The surface this binder covers is one face of a β-sheet, with its adjoining loops and a short helical turn, on CyaY, an iron-sulfur cluster assembly protein from Pseudomonadota. The binder is a 114-residue nanobody. Every structure and outcome here is computed, and none is measured.

Target sequence: MDEATFLVAAEATMQQLEAAIEMAAEAADVDVDIDLQAGGVLQLTFEDDSQIIINRHAVAREIWVAARSGGFHFRPEGNQWRGTRDGQDLWSMLTTLISQQVGTTLKLIR

Starting nanobody: QVQLVETGGGLVQPGGSLRLSCTASGFTFKDNIMTWYRQAPGKQRELVAVILLDTGETNYTDSVRGRFTISRDNTKNMVYLQMNSLKPEDTAVYYCNVARTSSWGQGTQVTVSS

Computed backbone of the complex, before any changes:
């Protein structure tokens, strides 16, 4: 995948994640500050001031997720983003991480 | 409560280098994430670099990747930002931050001007 195609896919994914997380937080009545920044950064801030940072890495063709539990790397596979270590889906990983941070199960609807 | 002090800013020509330092005190590096942000005049604060304290893994915003390096010294409770190949668009006040704190230091001014 060339860089231009990657940047388009990553930007679309970041926009989809922003919308889905906002909807999920609203549905669960939890307070999450969601900030989609220029340069391909999606920053989540929780009530305890903890963060999840979702960032792109254009050269590596990856989306990187930094969370309390660690760093996770995802590469495009078809229409999906798969963990480079274990093949886990990006949306599933974020569901787990966000649910852990807020202390209740959130559903991210794709 | 965490106290953050940024140092190392200054005036530099395009293509130059600076090394910023951040001292964190007050307590506990319980959190795994430490960041550098910057704020240019009239703009919102934006992410520059991230480091995970347990593994040392790093990431950067694309505009600085390859030019900036975030690093840490756990024995001194210090985080650094090495900035090489500086450009006028890097002009900003630079802030470090520890996750789980809403406190910000005064920052350190970096000015890149011919």

Residues are numbered sequentially along each chain, without an antibody numbering scheme. Every swap is made in the binder, on the running best, which at first is the starting design.

Does Glu57His, in CDR2, improve predicted binding to the target?

Prediction: No, it makes binding worse. The glutamate hydrogen-bonds to the target's Trp64 and His73 and rests against that tryptophan. Histidine only grazes target Gly71, and the backbone of binder Tyr60 loses its hydrogen bond to target Asn55. A carboxylate probably suits these ring donors better than an imidazole does. Glu57 stays.

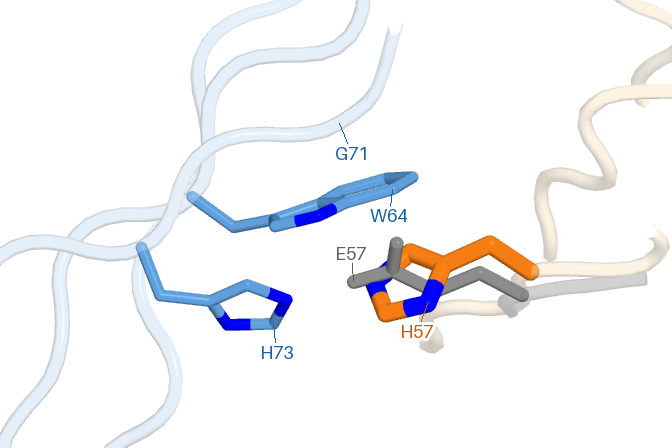
Glu57His beside target Trp64, Gly71 and His73, with the old side chain gray, the new one orange and the target's residues blue. Only one of the repeated predictions is pictured each time, with dashes for its possible hydrogen bonds; only those that persist from model to model count as bonds in the text.

Is the CDR1 variant Thr35Trp expected to bind less or more avidly than the running best?

Prediction: Much less avidly. Threonine just reaches the target's Ile53, and with tryptophan the complex has no reliable pose. There may be too little room against the sheet for an indole, though no contacts are available to confirm this. The swap is dropped.

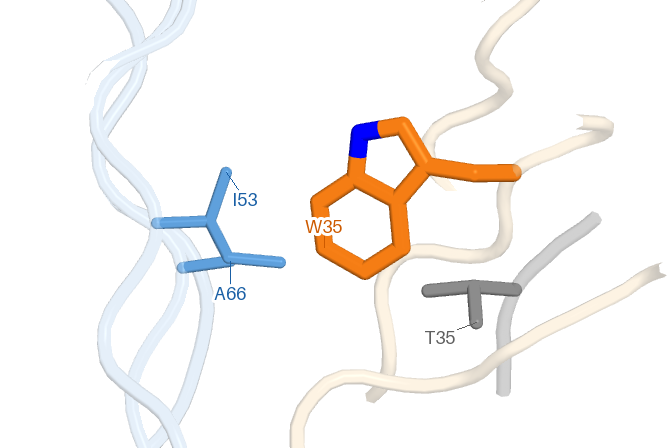
Thr35Trp with target Ile53 and Ala66.

Does Arg100Tyr, in CDR3, compromise predicted binding relative to the running best?

Prediction: Yes, severely. Arginine lies at the edge of contact with the target's Asp48 and Asp49, and tyrosine is similarly loose against Asp49 and Gln51. Such faint contacts explain little, although losing a positive charge beside an acidic loop could contribute. Arg100 is retained.

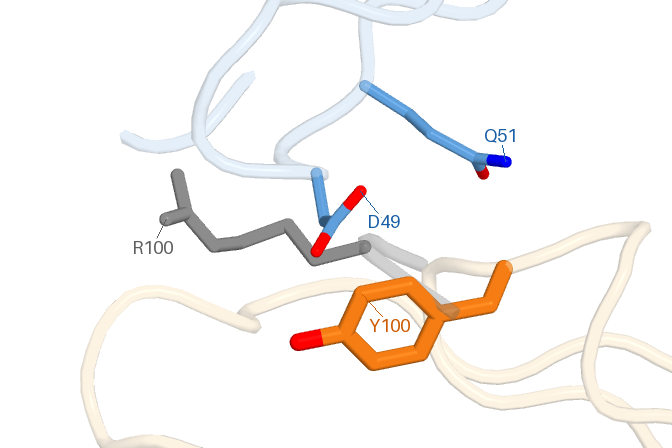
Arg100Tyr near target Asp49 and Gln51, with the old binder laid onto the new pose.

Does Val50Ala, in CDR2, compromise modelled recognition of the target?

Prediction: Yes, recognition is compromised. Valine sits against both Ile53 and Trp64 of the target, while alanine reaches only Trp64. Binder Glu57 gains a hydrogen bond to the backbone of target Gly71, but this apparently cannot make up for the lost hydrophobic packing. Valine stays.

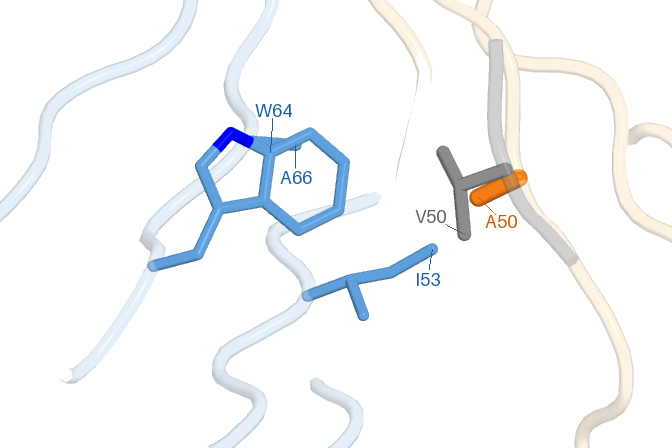
Val50Ala with target Ile53, Trp64 and Ala66.

How does predicted affinity change with Asn32Arg in CDR1 and Ala99Gly in CDR3?

Prediction: It rises. Asn32 leans on the target's Arg68, whereas arginine lies against target Asp49 and hydrogen-bonds to its backbone. Position 99 goes from brushing target Asp49 to brushing Thr45, Asp49 and Gln51. Elsewhere, binder Ile33 gains a backbone hydrogen bond to target Gln51, and binder Arg100 forms a salt bridge with target Asp31.

Arginine plausibly suits the acidic loop, and glycine may let CDR3 settle closer, but their contributions cannot be separated. Both swaps enter the running best.

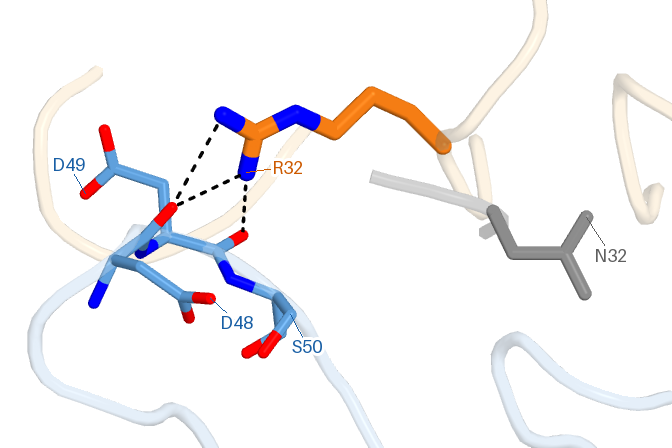
Asn32Arg beside target Asp48, Asp49 and Ser50, with the old binder laid onto the new pose.

Does Leu52Ser, in CDR2, improve predicted binding?

Prediction: No, it makes binding far worse. Leucine covers the target's Trp64, Ala66 and Gly70, while serine holds no lasting contact. Binder Ile33 comes away from target Gln51, and binder Tyr60 loses its bond to target Asn55. New contacts, including a salt bridge from binder Glu57 to target Arg85, do not compensate. This patch seems to need nonpolar bulk, and serine is rejected.

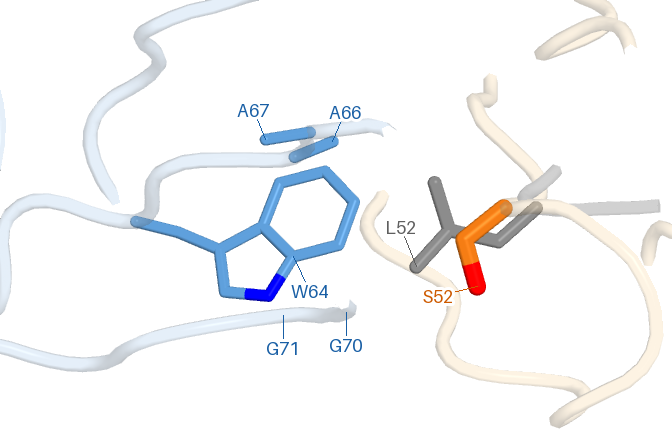
Leu52Ser with target Trp64, Ala66, Ala67, Gly70 and Gly71.

Should a variant with Val50Tyr in CDR2 and Asn97Leu in CDR3 be expected to bind less or more avidly?

Prediction: Less avidly. Tyrosine keeps the target's Ile53, trades Trp64 for Ala66 and hydrogen-bonds to Asn55. Leu97 gives up the asparagine's light contact with target Gln43 and Gln51. Binder Asn59 gains a bond to target Asn55, but binder Tyr60 loses its own, and binder Arg100 loses its salt bridge. Together with the alanine result, this suggests a medium-sized side chain fits position 50, though Leu97 may share the blame. Neither is kept.

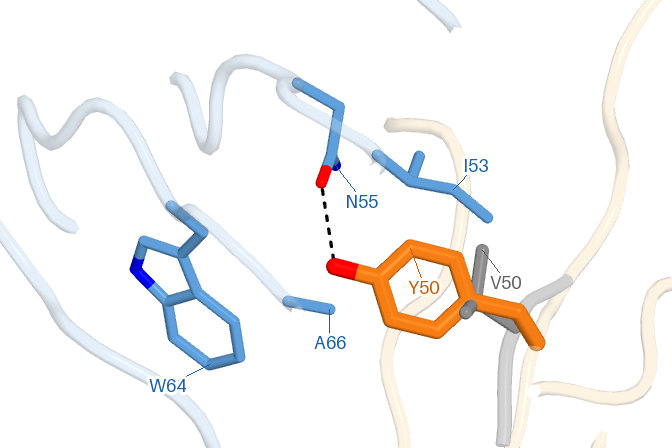
Val50Tyr with target Ile53, Asn55, Trp64 and Ala66.

Do Ile33Asn in CDR1 and Arg100Lys in CDR3 compromise predicted binding?

Prediction: Yes, badly. Ile33 nestles against the target's Gln51, Ala66 and Ala67, with a backbone bond to Gln51, while asparagine merely grazes Ala67. Arg100 bridges to target Asp31 and rests on Thr45, while lysine only skims Asp49 and Gln51. Keeping the charge does not preserve those contacts here, but either swap could drive the loss. Both are discarded.

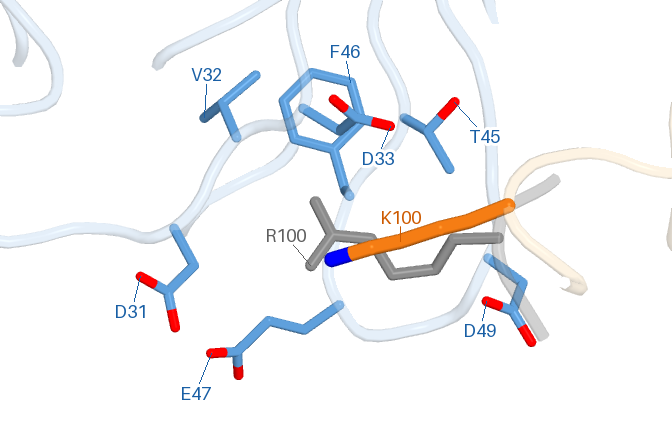
Arg100Lys among target residues including Asp31, Asp33, Thr45, Glu47 and Asp49.

Does Asn59Leu, in CDR2, compromise modelled recognition?

Prediction: Yes, recognition suffers greatly. Asparagine lies against the target's Trp64, and the leucine variant yields no trustworthy pose. Leucine might seem a natural partner for tryptophan, but the target's polar Asn55 and His57 are also nearby and may favor a neighbor that can hydrogen-bond. Asn59 stays.

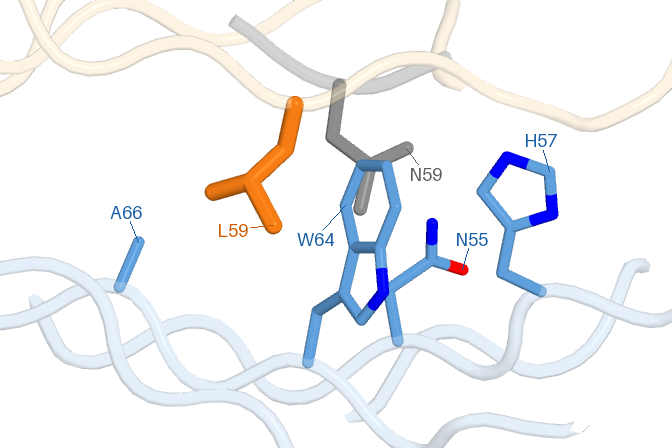
Asn59Leu with target Asn55, His57, Trp64 and Ala66.

What happens to predicted affinity with Leu52Ile and Glu57Asp, both in CDR2?

Prediction: It rises. Position 52 shifts from the target's Trp64, Ala66 and Gly70 to Ala66, Ala67, Arg68 and Gly70. Glu57 by now only brushes target Gly71, whereas the shorter aspartate hydrogen-bonds to its backbone. Binder Ile33 stops packing against target Gln51. The pair seems to fit this target loop more snugly while keeping one position hydrophobic and the other acidic. Neither earns sole credit, and both join the running best.

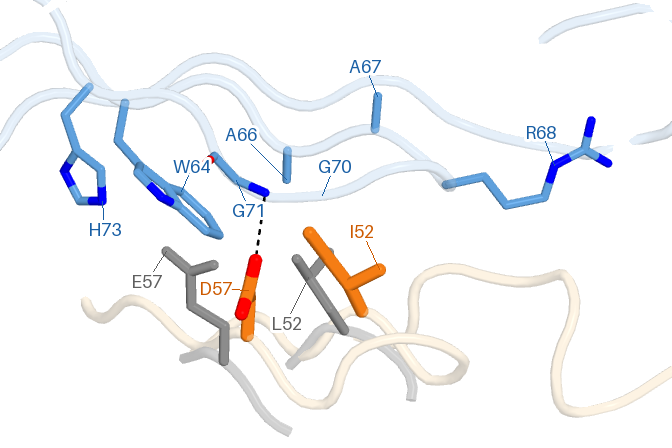
Leu52Ile and Glu57Asp with target Trp64, Ala66, Ala67, Arg68, Gly70, Gly71 and His73.

Do Asn59Ser in CDR2 and Asn97Ser in CDR3 improve predicted binding?

Prediction: No, they make it worse. Ser59 keeps the asparagine's contact with target Trp64 and adds a hydrogen bond to target His57, as does the backbone of binder Tyr60. Binder Ile33 and Ile52 also gain packing. Ser97, however, loses the asparagine's faint contact with target Gln43 and Gln51. The contacts, mostly gains, do not explain the decline. Both asparagines remain.

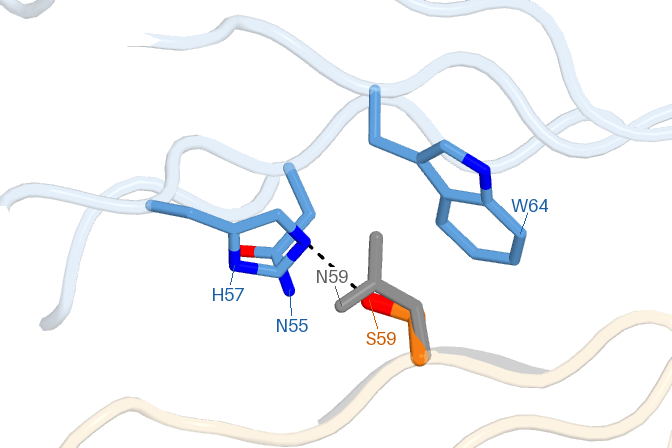
Asn59Ser with target Asn55, His57 and Trp64.

With Ile33Arg in CDR1 and Thr58Val in CDR2, is the nanobody expected to bind less or more avidly?

Prediction: Far less avidly. Ile33 had been covering the target's Ala66 and Ala67 and bonding to Gln51 through its backbone, while Thr58 hardly reached Trp64. The variant has no dependable pose. A long, charged side chain on that small nonpolar patch is the likelier problem, but valine cannot be cleared. The pair is dropped.

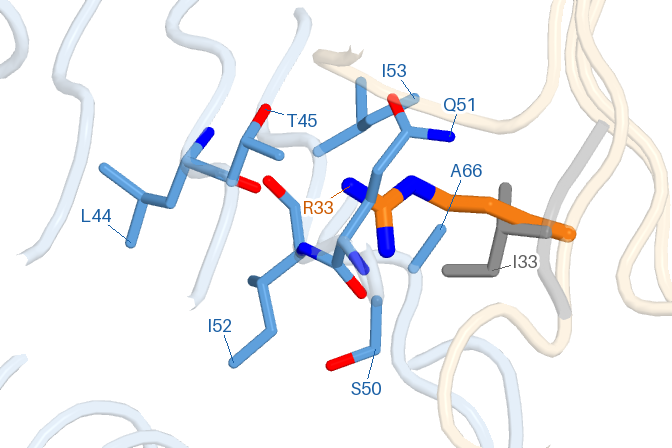
Ile33Arg near target Gln51, Ile53 and Ala66, with the variant laid onto the earlier design's pose.

Do Ile33Phe in CDR1 and Ile52Leu in CDR2 compromise predicted binding?

Prediction: Yes, heavily. Phenylalanine keeps the target's Ala66 and Ala67 and packs against Gln51 and Ile53, but the backbone bond to Gln51 disappears. The restored leucine leaves the isoleucine's contacts for target Trp64 and Gly71. The whole pose moves: binder Tyr37 exchanges target Gln37 for Gln51, and binder Arg32 no longer rests on target Asp49. Since leucine is tolerated in earlier designs, the ring may be what displaces the binder, though no round tests it alone. Both isoleucines stay.

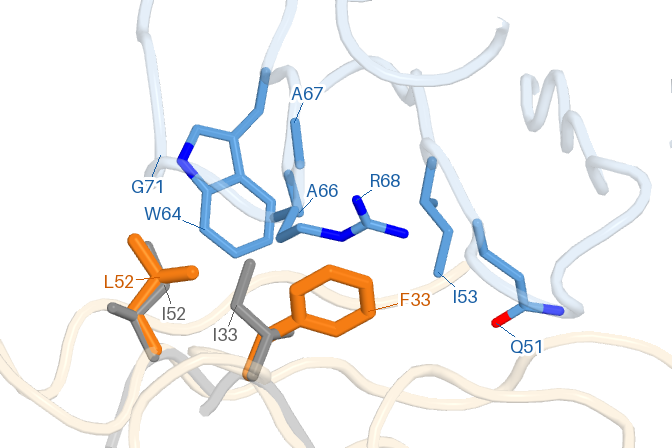
Ile33Phe and Ile52Leu with target Gln51, Ile53, Trp64, Ala66, Ala67, Arg68 and Gly71, the old binder laid onto the new pose.

Do Asp54Pro and Thr55Ile, both in CDR2, compromise modelled recognition?

Prediction: Yes, recognition is compromised. Proline, like aspartate, scarcely meets the target's Arg68. Isoleucine settles on target Gly70, where threonine only skirted Arg68, Ser69 and Gly70. Binder Ile33 and Ile52 gain packing, while binder Arg32 loses its packing on target Asp49. Proline may constrain the loop awkwardly, but the contacts offer no clear cause. Neither swap is kept.

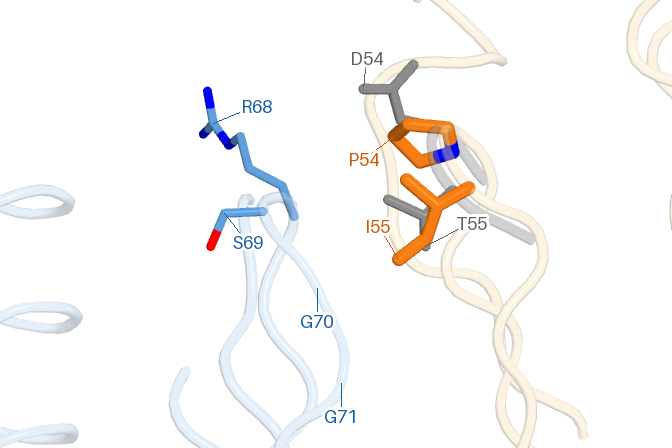
Asp54Pro and Thr55Ile with target Arg68, Ser69, Gly70 and Gly71.

What change in predicted affinity follows Asp54Asn, in CDR2?

Prediction: It holds roughly steady. Both side chains are only marginally in contact with the target's Arg68, so the negative charge appears to contribute little. The running best keeps Asp54.

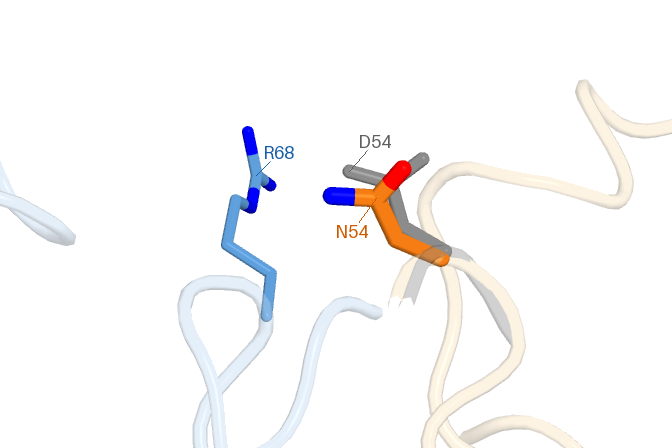
Asp54Asn beside target Arg68.

Does Val98Thr, in CDR3, improve predicted binding?

Prediction: Yes. Valine and threonine make the same backbone hydrogen bond to the target's Gln51. The differences lie next door, where binder Gly99 gains a backbone bond to target Gln43 and binder Arg100 stops packing against target Asp49. Threonine keeps valine's branched shape and adds a hydroxyl, so it may act indirectly by adjusting how CDR3 lies on the sheet. The swap is carried forward.

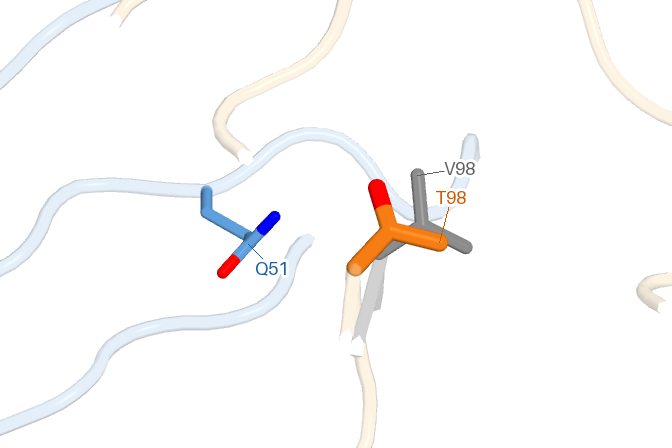
Val98Thr beside target Gln51.

The best design overall carries Asn32Arg, Leu52Ile, Glu57Asp, Val98Thr and Ala99Gly. It is predicted to bind far better than the start, with a confidently modelled interface.

Final nanobody: QVQLVETGGGLVQPGGSLRLSCTASGFTFKDRIMTWYRQAPGKQRELVAVIILDTGDTNYTDSVRGRFTISRDNTKNMVYLQMNSLKPEDTAVYYCNTGRTSSWGQGTQVTVSS

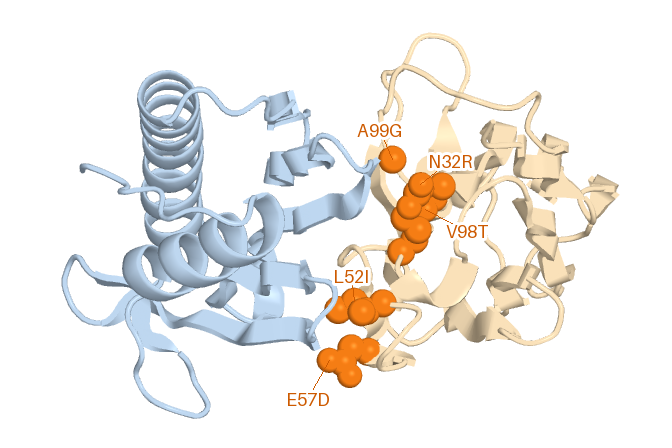
The final complex, with the target pale blue, the binder pale orange and the side chains that differ from the start as orange spheres.

The predictions favor medium-sized aliphatic side chains at the center of the interface: binder Ile33 over target Ala66 and Ala67, Val50 against Trp64, and Ile52 along Ala66 to Gly70. On the target's acidic side, they favor arginines at binder positions 32 and 100, both of which finish at target Asp49. Beside target Gly71, they favor aspartate at 57, tested together with Ile52.

Polar contacts complete the modelled fit. The backbones of binder Ile33 and Thr98 bond to target Gln51, and that of Gly99 to Gln43. Binder Asn59 and the framework's Tyr60 and Arg65 bond to target His57, while framework Tyr37 engages target Gln37 and Gln43.

The predictions argue against tryptophan at binder position 35, alanine at 50, serine at 52, histidine at 57, leucine at 59 and tyrosine at 100. They also discourage replacing Ile33 or Asn97, although those swaps come only in pairs. Position 54 tolerates losing its charge. Overall, they favor modest adjustments that preserve the aliphatic center and the backbone hydrogen bonds, with positive charge facing the target's acidic loop.